The target is a bacterial high-potential iron-sulfur protein.

Target sequence: MSSNTPDNSRRRLLKMAATGALLAPFAKFTSQAAYAGGHEKKLELDNPQAKALQYVHVATESTSPLYKDGSICGNCIQWKGGDAEWGQCVLFAGVVVANAGWCSAWAKG

Starting nanobody binder, numbered sequentially along the chain: QVQLVESGGGLVQAGGSLRLSCAASGSISNIILEGWYRQAPGKQRELVAAILAGVYTVYADSVKGRFTLSRDNAKNTVYLQMNSLKPEDTAVYYCNVLLSGMYWGQGTQVTVSS

In silico complex, binder last:
């Protein structure tokens, strides 16, 4: 990943040493853009996409005929939130969904 | 690998109809969701219609009763019949298939003039 970046760059100015930073020395600080789960807006139940996909914050409250016992966002193939209580799902860009929630596009991860 | 090719977009007057097609090729088994999203200028991409697990069709509230999603299994093609079109339906429409990740077509422009 890094990708094709940083370490072959030349210099800043200073005449710079073209070289000092060439070894990808930052491997130990690979923090992506700040995790946003705690700051992102939670998906609201009246959101049109949430309604269309029968999303609920608590899976066992689902009345969908597609609901399967034991399925939650947190064990869905599309879940990207790790162990967080609220996290990203590829179906709902720009918001977070409840780990304990569910929607009708659920598939086991 | 999955490739999706959309067709059927274009310019149409309000009240008119269009039929979008999405032909899928490649390894397409165990489809979780297949259907259509759209994105209007300055807006987020939104779900329009989808078939879930091959059997359950869902629609955004804004298109219910006007749009119909169907599938031709022999051709691996999904169709979106769009009737009673409104200027607010103007958008790029993207075919989408969800497997272990999302696959998108390149998009087809639909423009509805008043």
């Amino acid at each position: 990943m890094s990708s094709n970046t940083p370490d072959n760059s030349r210099r800043r100015l200073l005449k710079m040493a073209a070289t000092g930073a060439l070894l990808a020395p930052f491997a130990k600080f690979t923090s992506q853009a700040a995790y946003a789960g705690g700051h992102e807006k939670k998906l609201e139940l009246d959101n049109p996409q949430a309604k269309a996909l029968q999303y609920v914050h608590v899976a066992t409250e689902s009345t969908s005929p597609l609901y399967k016992d034991g399925s939650i966002c947190g064990n869905c193939i599309q879940w990207k939130g790790g162990d967080a209580e609220w996290g990203q799902c590829v179906l709902f860009a720009g918001v977070v969904v409840a780990n304990a929630g569910w929607c009708s596009a659920w598939a086991k991860g | 690998q999955v490739q999706l090719v959309e067709s059927g977009g274009g310019l149409v007057q309000a009240g008119g109809s269009l039929r979008l097609s999405c032909a899928a090729s490649g390894s397409i088994s165990n489809i979780i969701l297949e259907g259509w999203y759209r994105q209007a200028p300055g807006k987020q991409r939104e779900l329009v219609a989808a078939i879930l697990a091959g059997v359950y069709t869902v629609y955004a509230d804004s298109v219910k009763g006007r749009f119909t999603l169907s599938r031709d299994n022999a051709k691996n093609t999904v169709y979106l019949q769009m009737n009673s079109l409104k200027p607010e339906d103007t958008a790029v429409y993207y075919c989408n298939v969800l497997l272990s990740g999302m696959y998108w077509g390149q998009g087809t422009q639909v423009t509805v003039s008043s």

Nothing here was measured in an experiment: all structures and effects on binding are computed predictions.

What happens when the binder takes the mutations I32→S and V58→L? The mutant is predicted to weaken binding relative to the starting design, which remains the reference, or best design so far. I32, in CDR1, lies against the target's A105 and A107, while V58, in CDR2, only grazes the target's A52 and L53. Small, polar serine may leave the first pair of alanines uncovered, but the mutant has no reliable pose to confirm this.

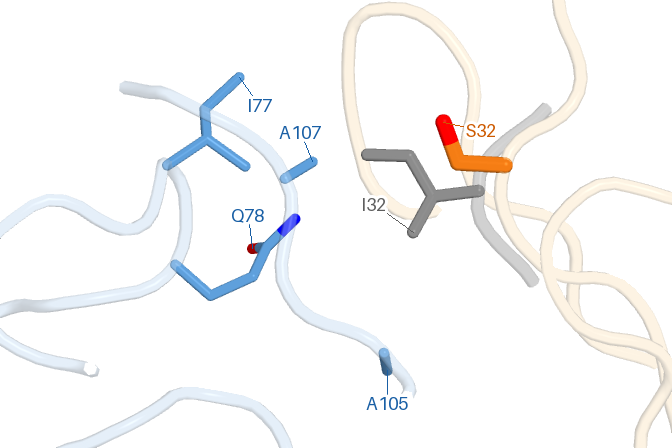
I32→S overlaid on the reference pose near the target's I77, Q78, A105 and A107, with the old side chain gray, the new one orange and target residues blue. These views use one predicted model apiece and draw its polar contacts as dashes; the text goes by what most predictions agree on, which may be fewer bonds.

How does the binder respond to L98→H and M102→I, both in CDR3? The predicted effect is strongly negative, and neither mutation is kept. In the reference, L98 rests on the target's Q78 and L91, and M102 on the target's V90. Histidine brings a polar ring to a largely nonpolar patch, and isoleucine is stiffer than methionine. Either could spoil the fit, though the model cannot place this mutant with confidence.

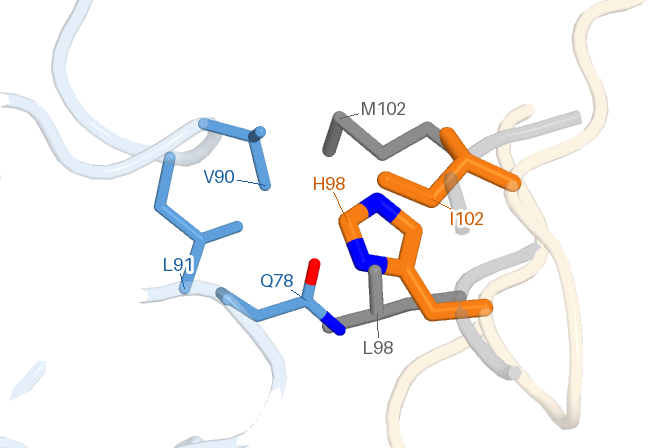
L98→H and M102→I overlaid on the reference pose, with the target's Q78, V90 and L91.

What do L52→D in CDR2 and L98→Q in CDR3 do together? By the model, this mutant is far less likely to bind. Its pose is uncertain, so only the old contacts guide us: L52 nestles among the target's L53, L66 and S104, and L98 meets the target's Q78 and L91. Burying a charged aspartate beside leucines is usually costly, and glutamine probably covers the target's L91 less well than leucine does.

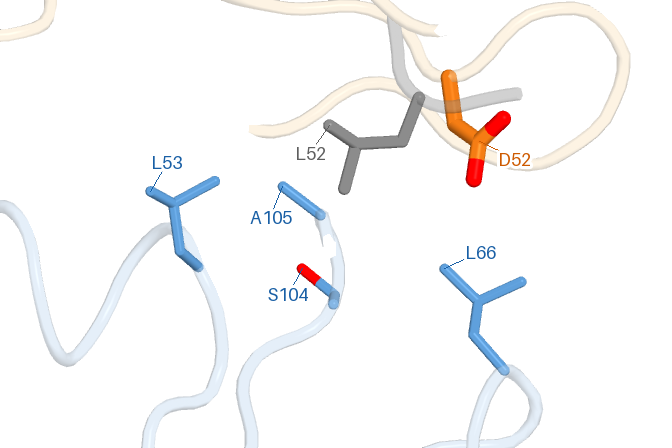
L52→D overlaid on the reference pose, with the target's L53, L66, S104 and A105.

Suppose the binder carries I32→F and L98→S? The pair is predicted to destabilize the complex severely, and no dependable pose emerges. Phenylalanine puts a broad ring where isoleucine meets the target's A105 and A107, while serine removes most of the side chain that reaches the target's Q78 and L91. Crowding at one site and a gap at the other are both plausible.

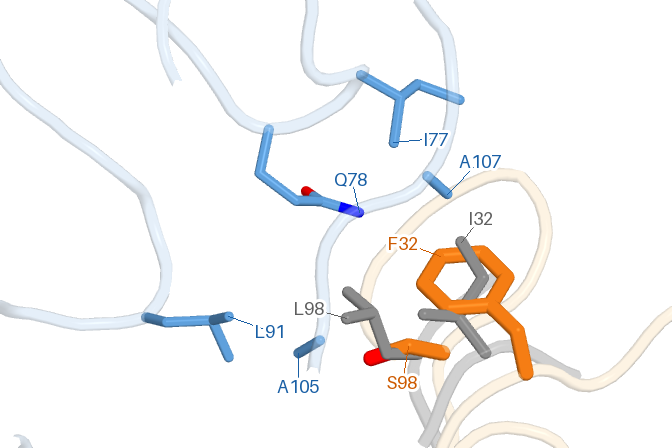
I32→F and L98→S overlaid on the reference pose, with the target's I77, Q78, L91, A105 and A107.

What about I32→W with Y56→Q? Binding is predicted to weaken sharply. Tryptophan may be too bulky for the spot beside the target's A105 and A107. In CDR2, glutamine gives up the flat ring that Y56 lays against the target's Q54 and L66. With no trustworthy pose, the two possible costs cannot be separated.

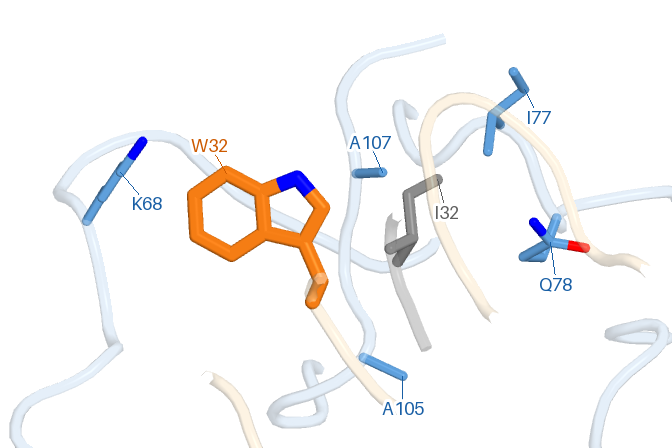
I32→W with the target's K68, I77, Q78, A105 and A107.

How do V58→F and L99→M fare? The predicted effect is negative, so the starting design is still the reference. V58 makes only light contact with the target's A52 and L53, and a ring may not fit there, although the new pose is unresolved. L99, in CDR3, hydrogen-bonds to the target's Q78 through its backbone. Methionine could do the same, so that contact offers no clear explanation.

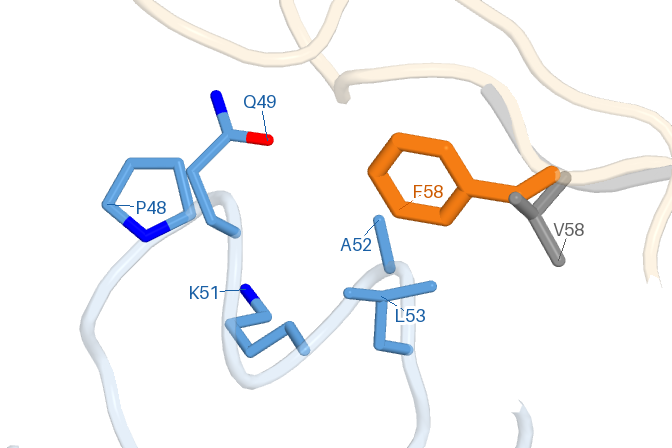
V58→F overlaid on the reference pose, with the target's P48, Q49, K51, A52 and L53.

What follows from I32→L and L33→V, neighbors in CDR1? The mutant is much less likely to bind, by the model, which finds no convincing placement for it. Both side chains stay nonpolar. However, leucine branches differently from the isoleucine that fits the target's A105 and A107, and valine is shorter than L33, which brushes the target's L53, L91 and A105. Shape therefore seems to matter in this loop, beyond being hydrophobic.

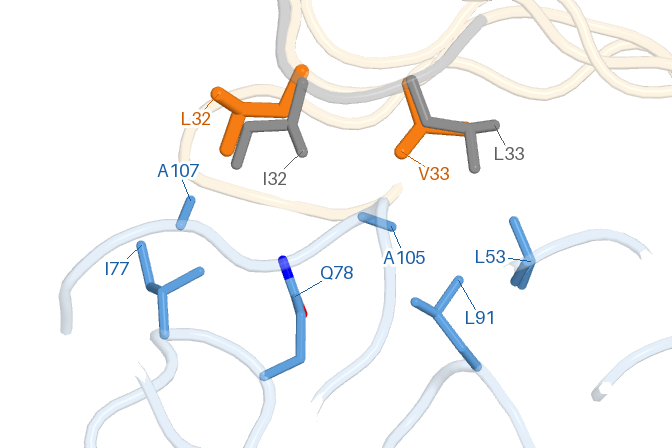
I32→L and L33→V overlaid on the reference pose, with the target's L53, I77, Q78, L91, A105 and A107.

What if CDR3 takes S100→T and G101→P? These mutations are predicted to destabilize the complex. S100 just reaches the target's I77 and Q78, and G101 skims the target's Q78, so there is little direct contact to lose. Proline restricts the backbone and has no amide hydrogen to donate, which could distort the loop. That is an inference, since the mutant's pose is unreliable.

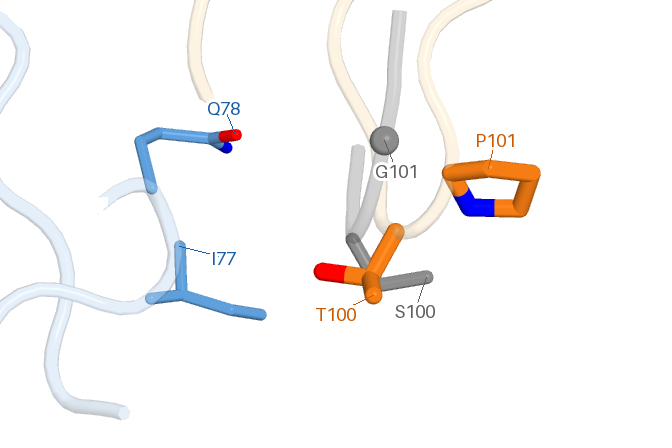
S100→T and G101→P overlaid on the reference pose, with the target's I77 and Q78.

What is the effect of V55→G and Y56→F in CDR2? The pair is predicted to strengthen binding, and this mutant becomes the reference. Position 55 has no lasting target contact before or after. F56, lacking tyrosine's hydroxyl, stays on the target's L66 but no longer rests on the target's Q54. The binder's L52 shifts from the target's L53 and L66 toward A105, a target residue that the binder's I32 lets go. These exchanges do not obviously explain the gain, though glycine may let the loop settle more comfortably.

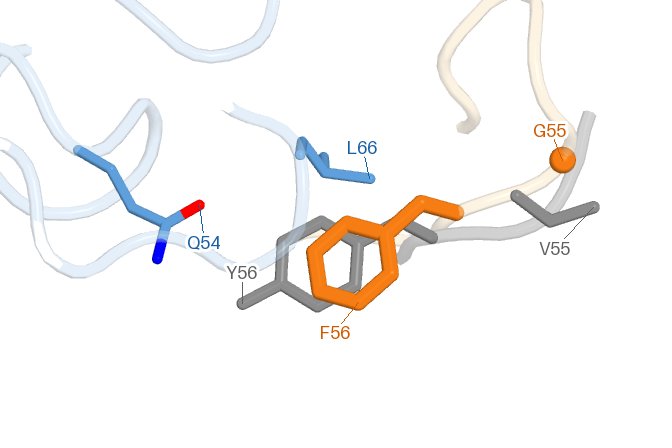
Y56→F and V55→G with the target's Q54 and L66.

How does this reference take L33→F and L98→V? The predicted effect is large and negative, with no credible pose. Phenylalanine adds bulk where L33 lightly meets the target's L53, L91 and A105. Valine keeps position 98 nonpolar but may be too short to reach the target's Q78 and L91 as leucine does.

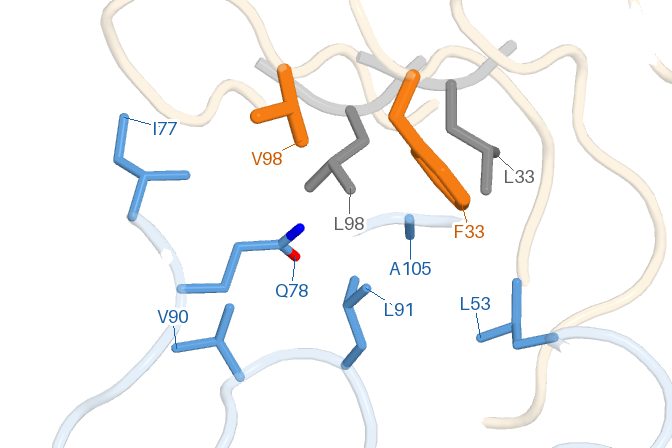
L98→V and L33→F with the target's L53, I77, Q78, V90, L91 and A105.

What comes of I32→V together with F56→G? The model makes this mutant far less likely to bind. I32 sits firmly on the target's A107, whereas V32 only grazes the target's I77, Q78 and A105. Glycine loses the ring's contact with the target's L66. In the binder's framework, Y37 loses its hydrogen bond to the target's Q49, and L47 trades close packing on that glutamine for a backbone hydrogen bond. Trimming both nonpolar side chains appears to loosen the interface well beyond the mutated sites.

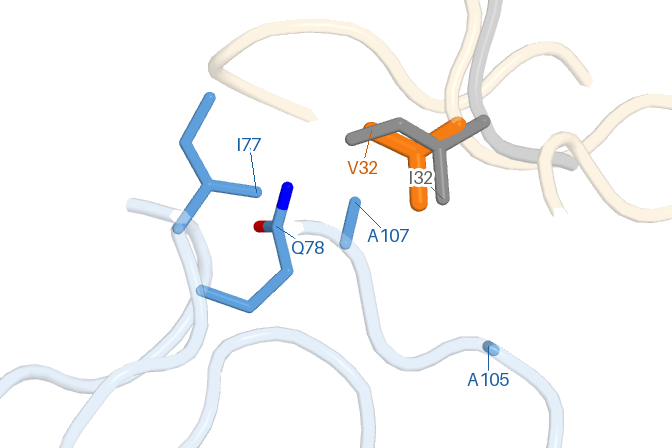
I32→V with the target's I77, Q78, A105 and A107.

And V58→H combined with L98→T? They are predicted to weaken binding greatly, leaving the pose in doubt. Histidine is larger and more polar than V58, which sits loosely by the target's A52, L53 and S104. Threonine shortens position 98 and brings a hydroxyl toward the target's Q78 and L91. Every mutant lacking L98 has fared very poorly so far, though each carries a second mutation.

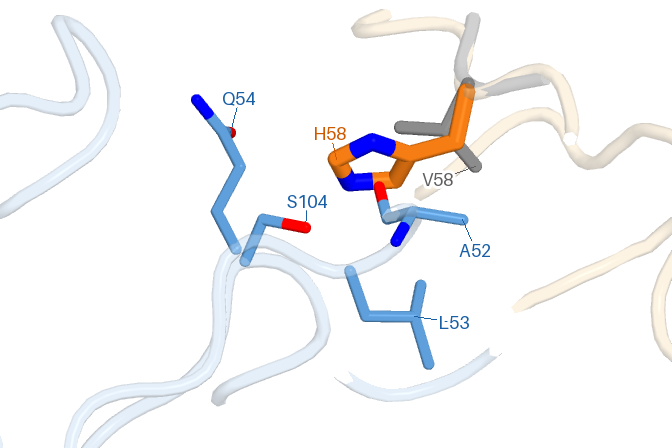
V58→H overlaid on the reference pose, with the target's A52, L53, Q54 and S104.

What do A53→R in CDR2 and M102→Q in CDR3 bring? The predicted effect is positive, and both join the reference. The binder's A53 has no steady partner, but the longer arginine just reaches the target's A107. M102, by now resting on the target's L91, gives way to a glutamine that lies against the target's V90. The binder's I32 also regains the target's A105 as L52 loses it. Glutamine may suit this site by packing with its carbon stem while its amide stays near water, but neither mutation can be credited alone.

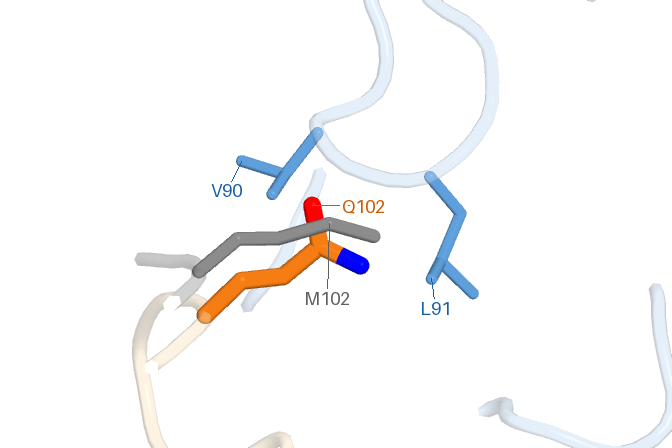
M102→Q with the target's V90 and L91.

What happens with R53→A and L99→I? The complex is predicted to be greatly destabilized, so the reference stands. The binder shifts on the target. Position 53 moves from the target's A107 to faint contact with the target's A52 and L53. I99 lacks the backbone hydrogen bond that L99 makes to the target's Q78, and only brushes the target's L66. The binder's Y37 also comes away from the target's Q49. The displacement probably accounts for the loss, but which mutation causes it is unclear.

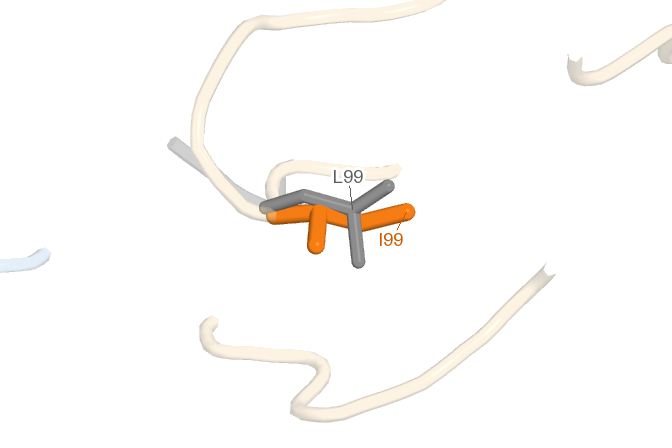
L99→I with the reference binder overlaid on the mutant's pose, and no target residue near enough to draw.

How does L99→I behave alongside L98→Y? This mutant is much less likely to bind, by the model, and has no well-defined pose. Tyrosine may crowd the spot where L98 meets the target's Q78 and L91, perhaps also disturbing the backbone hydrogen bond from position 99 to the target's Q78. With smaller, polar and aromatic replacements all disfavored, leucine's particular size and shape seem to suit position 98.

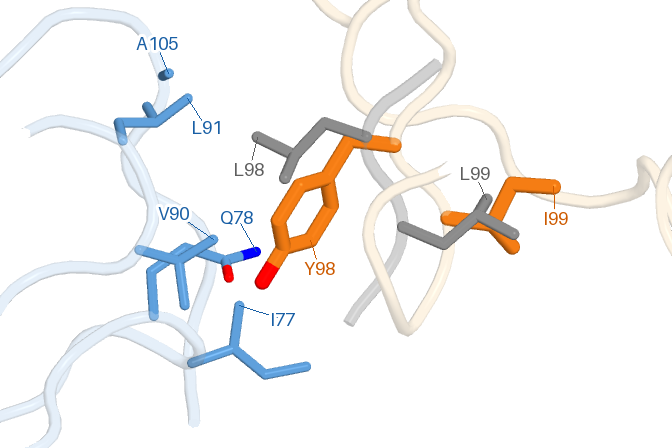
L98→Y and L99→I overlaid on the reference pose, with the target's I77, Q78, V90, L91 and A105.

What about L99→I paired with E34→M in CDR1? The mutations are predicted to stabilize the complex, giving a new reference. I99 keeps the backbone hydrogen bond to the target's Q78, and the binder's V58 now settles against the target's A52. Neither residue at position 34 contacts the target steadily, so any benefit from removing the charge is probably indirect. Isoleucine is evidently acceptable at 99 in this setting. Its earlier partner mutations may have caused those losses, or M34 may compensate for it here.

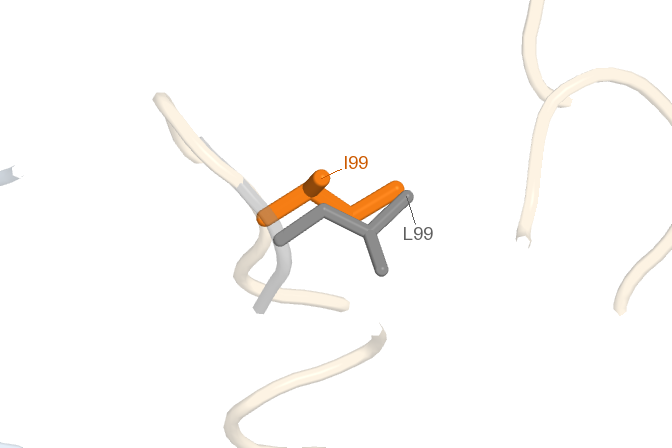
L99→I, with no target residue near enough to draw.

What do F56→Y and S100→A change? The predicted effect is about neutral, and the reference is retained. Tyrosine keeps the contact with the target's L66 and restores the one with the target's Q54. A100 rests on the target's I77 as S100 does, and the binder's G101 gains a backbone hydrogen bond to the target's Q78. Added contacts need not improve a prediction, and either ring seems workable at 56.

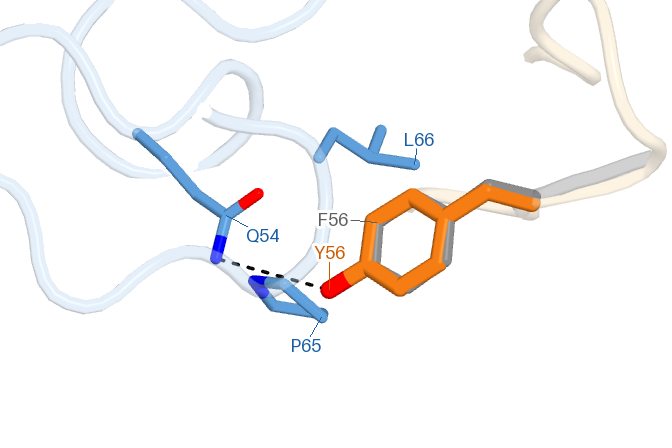
F56→Y with the target's Q54, P65 and L66.

The best design overall carries E34→M, A53→R, V55→G, Y56→F, L99→I and M102→Q. It is far more likely to bind than the starting design, by the model, and its interface is predicted with confidence.

Final binder sequence: QVQLVESGGGLVQAGGSLRLSCAASGSISNIILMGWYRQAPGKQRELVAAILRGGFTVYADSVKGRFTLSRDNAKNTVYLQMNSLKPEDTAVYYCNVLISGQYWGQGTQVTVSS

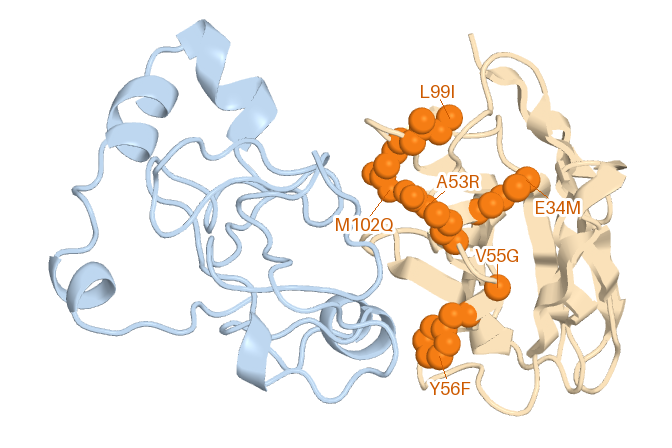
The final complex, with the target pale blue, the binder pale orange and side chains that differ from the start as orange spheres.

The predictions favor nonpolar side chains of well-matched shape at the heart of this interface. On the binder, these are I32 against the target's A105 and A107, L98 against its Q78 and L91, L52 against its S104 and A105, and an aromatic ring at 56 against its L66. The binder's compact V58 suits the target's A52.

The binder's framework contributes too: Y37 hydrogen-bonds to the target's Q49, L47 lies against the target's Q49 and L53, and D61 forms a salt bridge with the target's K51. In CDR3, the predictions favor a backbone at 99 that can hydrogen-bond to the target's Q78, a small residue at 100 beside the target's I77, and glutamine at 102 on the target's V90. Binder residues M34, R53 and G55 accompany predicted gains despite little or no direct contact.

The predictions disfavor replacing the binder's I32 or L98, even conservatively. They also argue against resizing L33, placing aspartate at 52, removing the ring at 56, enlarging V58 or putting proline at 101. Because every mutation was tried in a pair, each single-position preference remains an inference.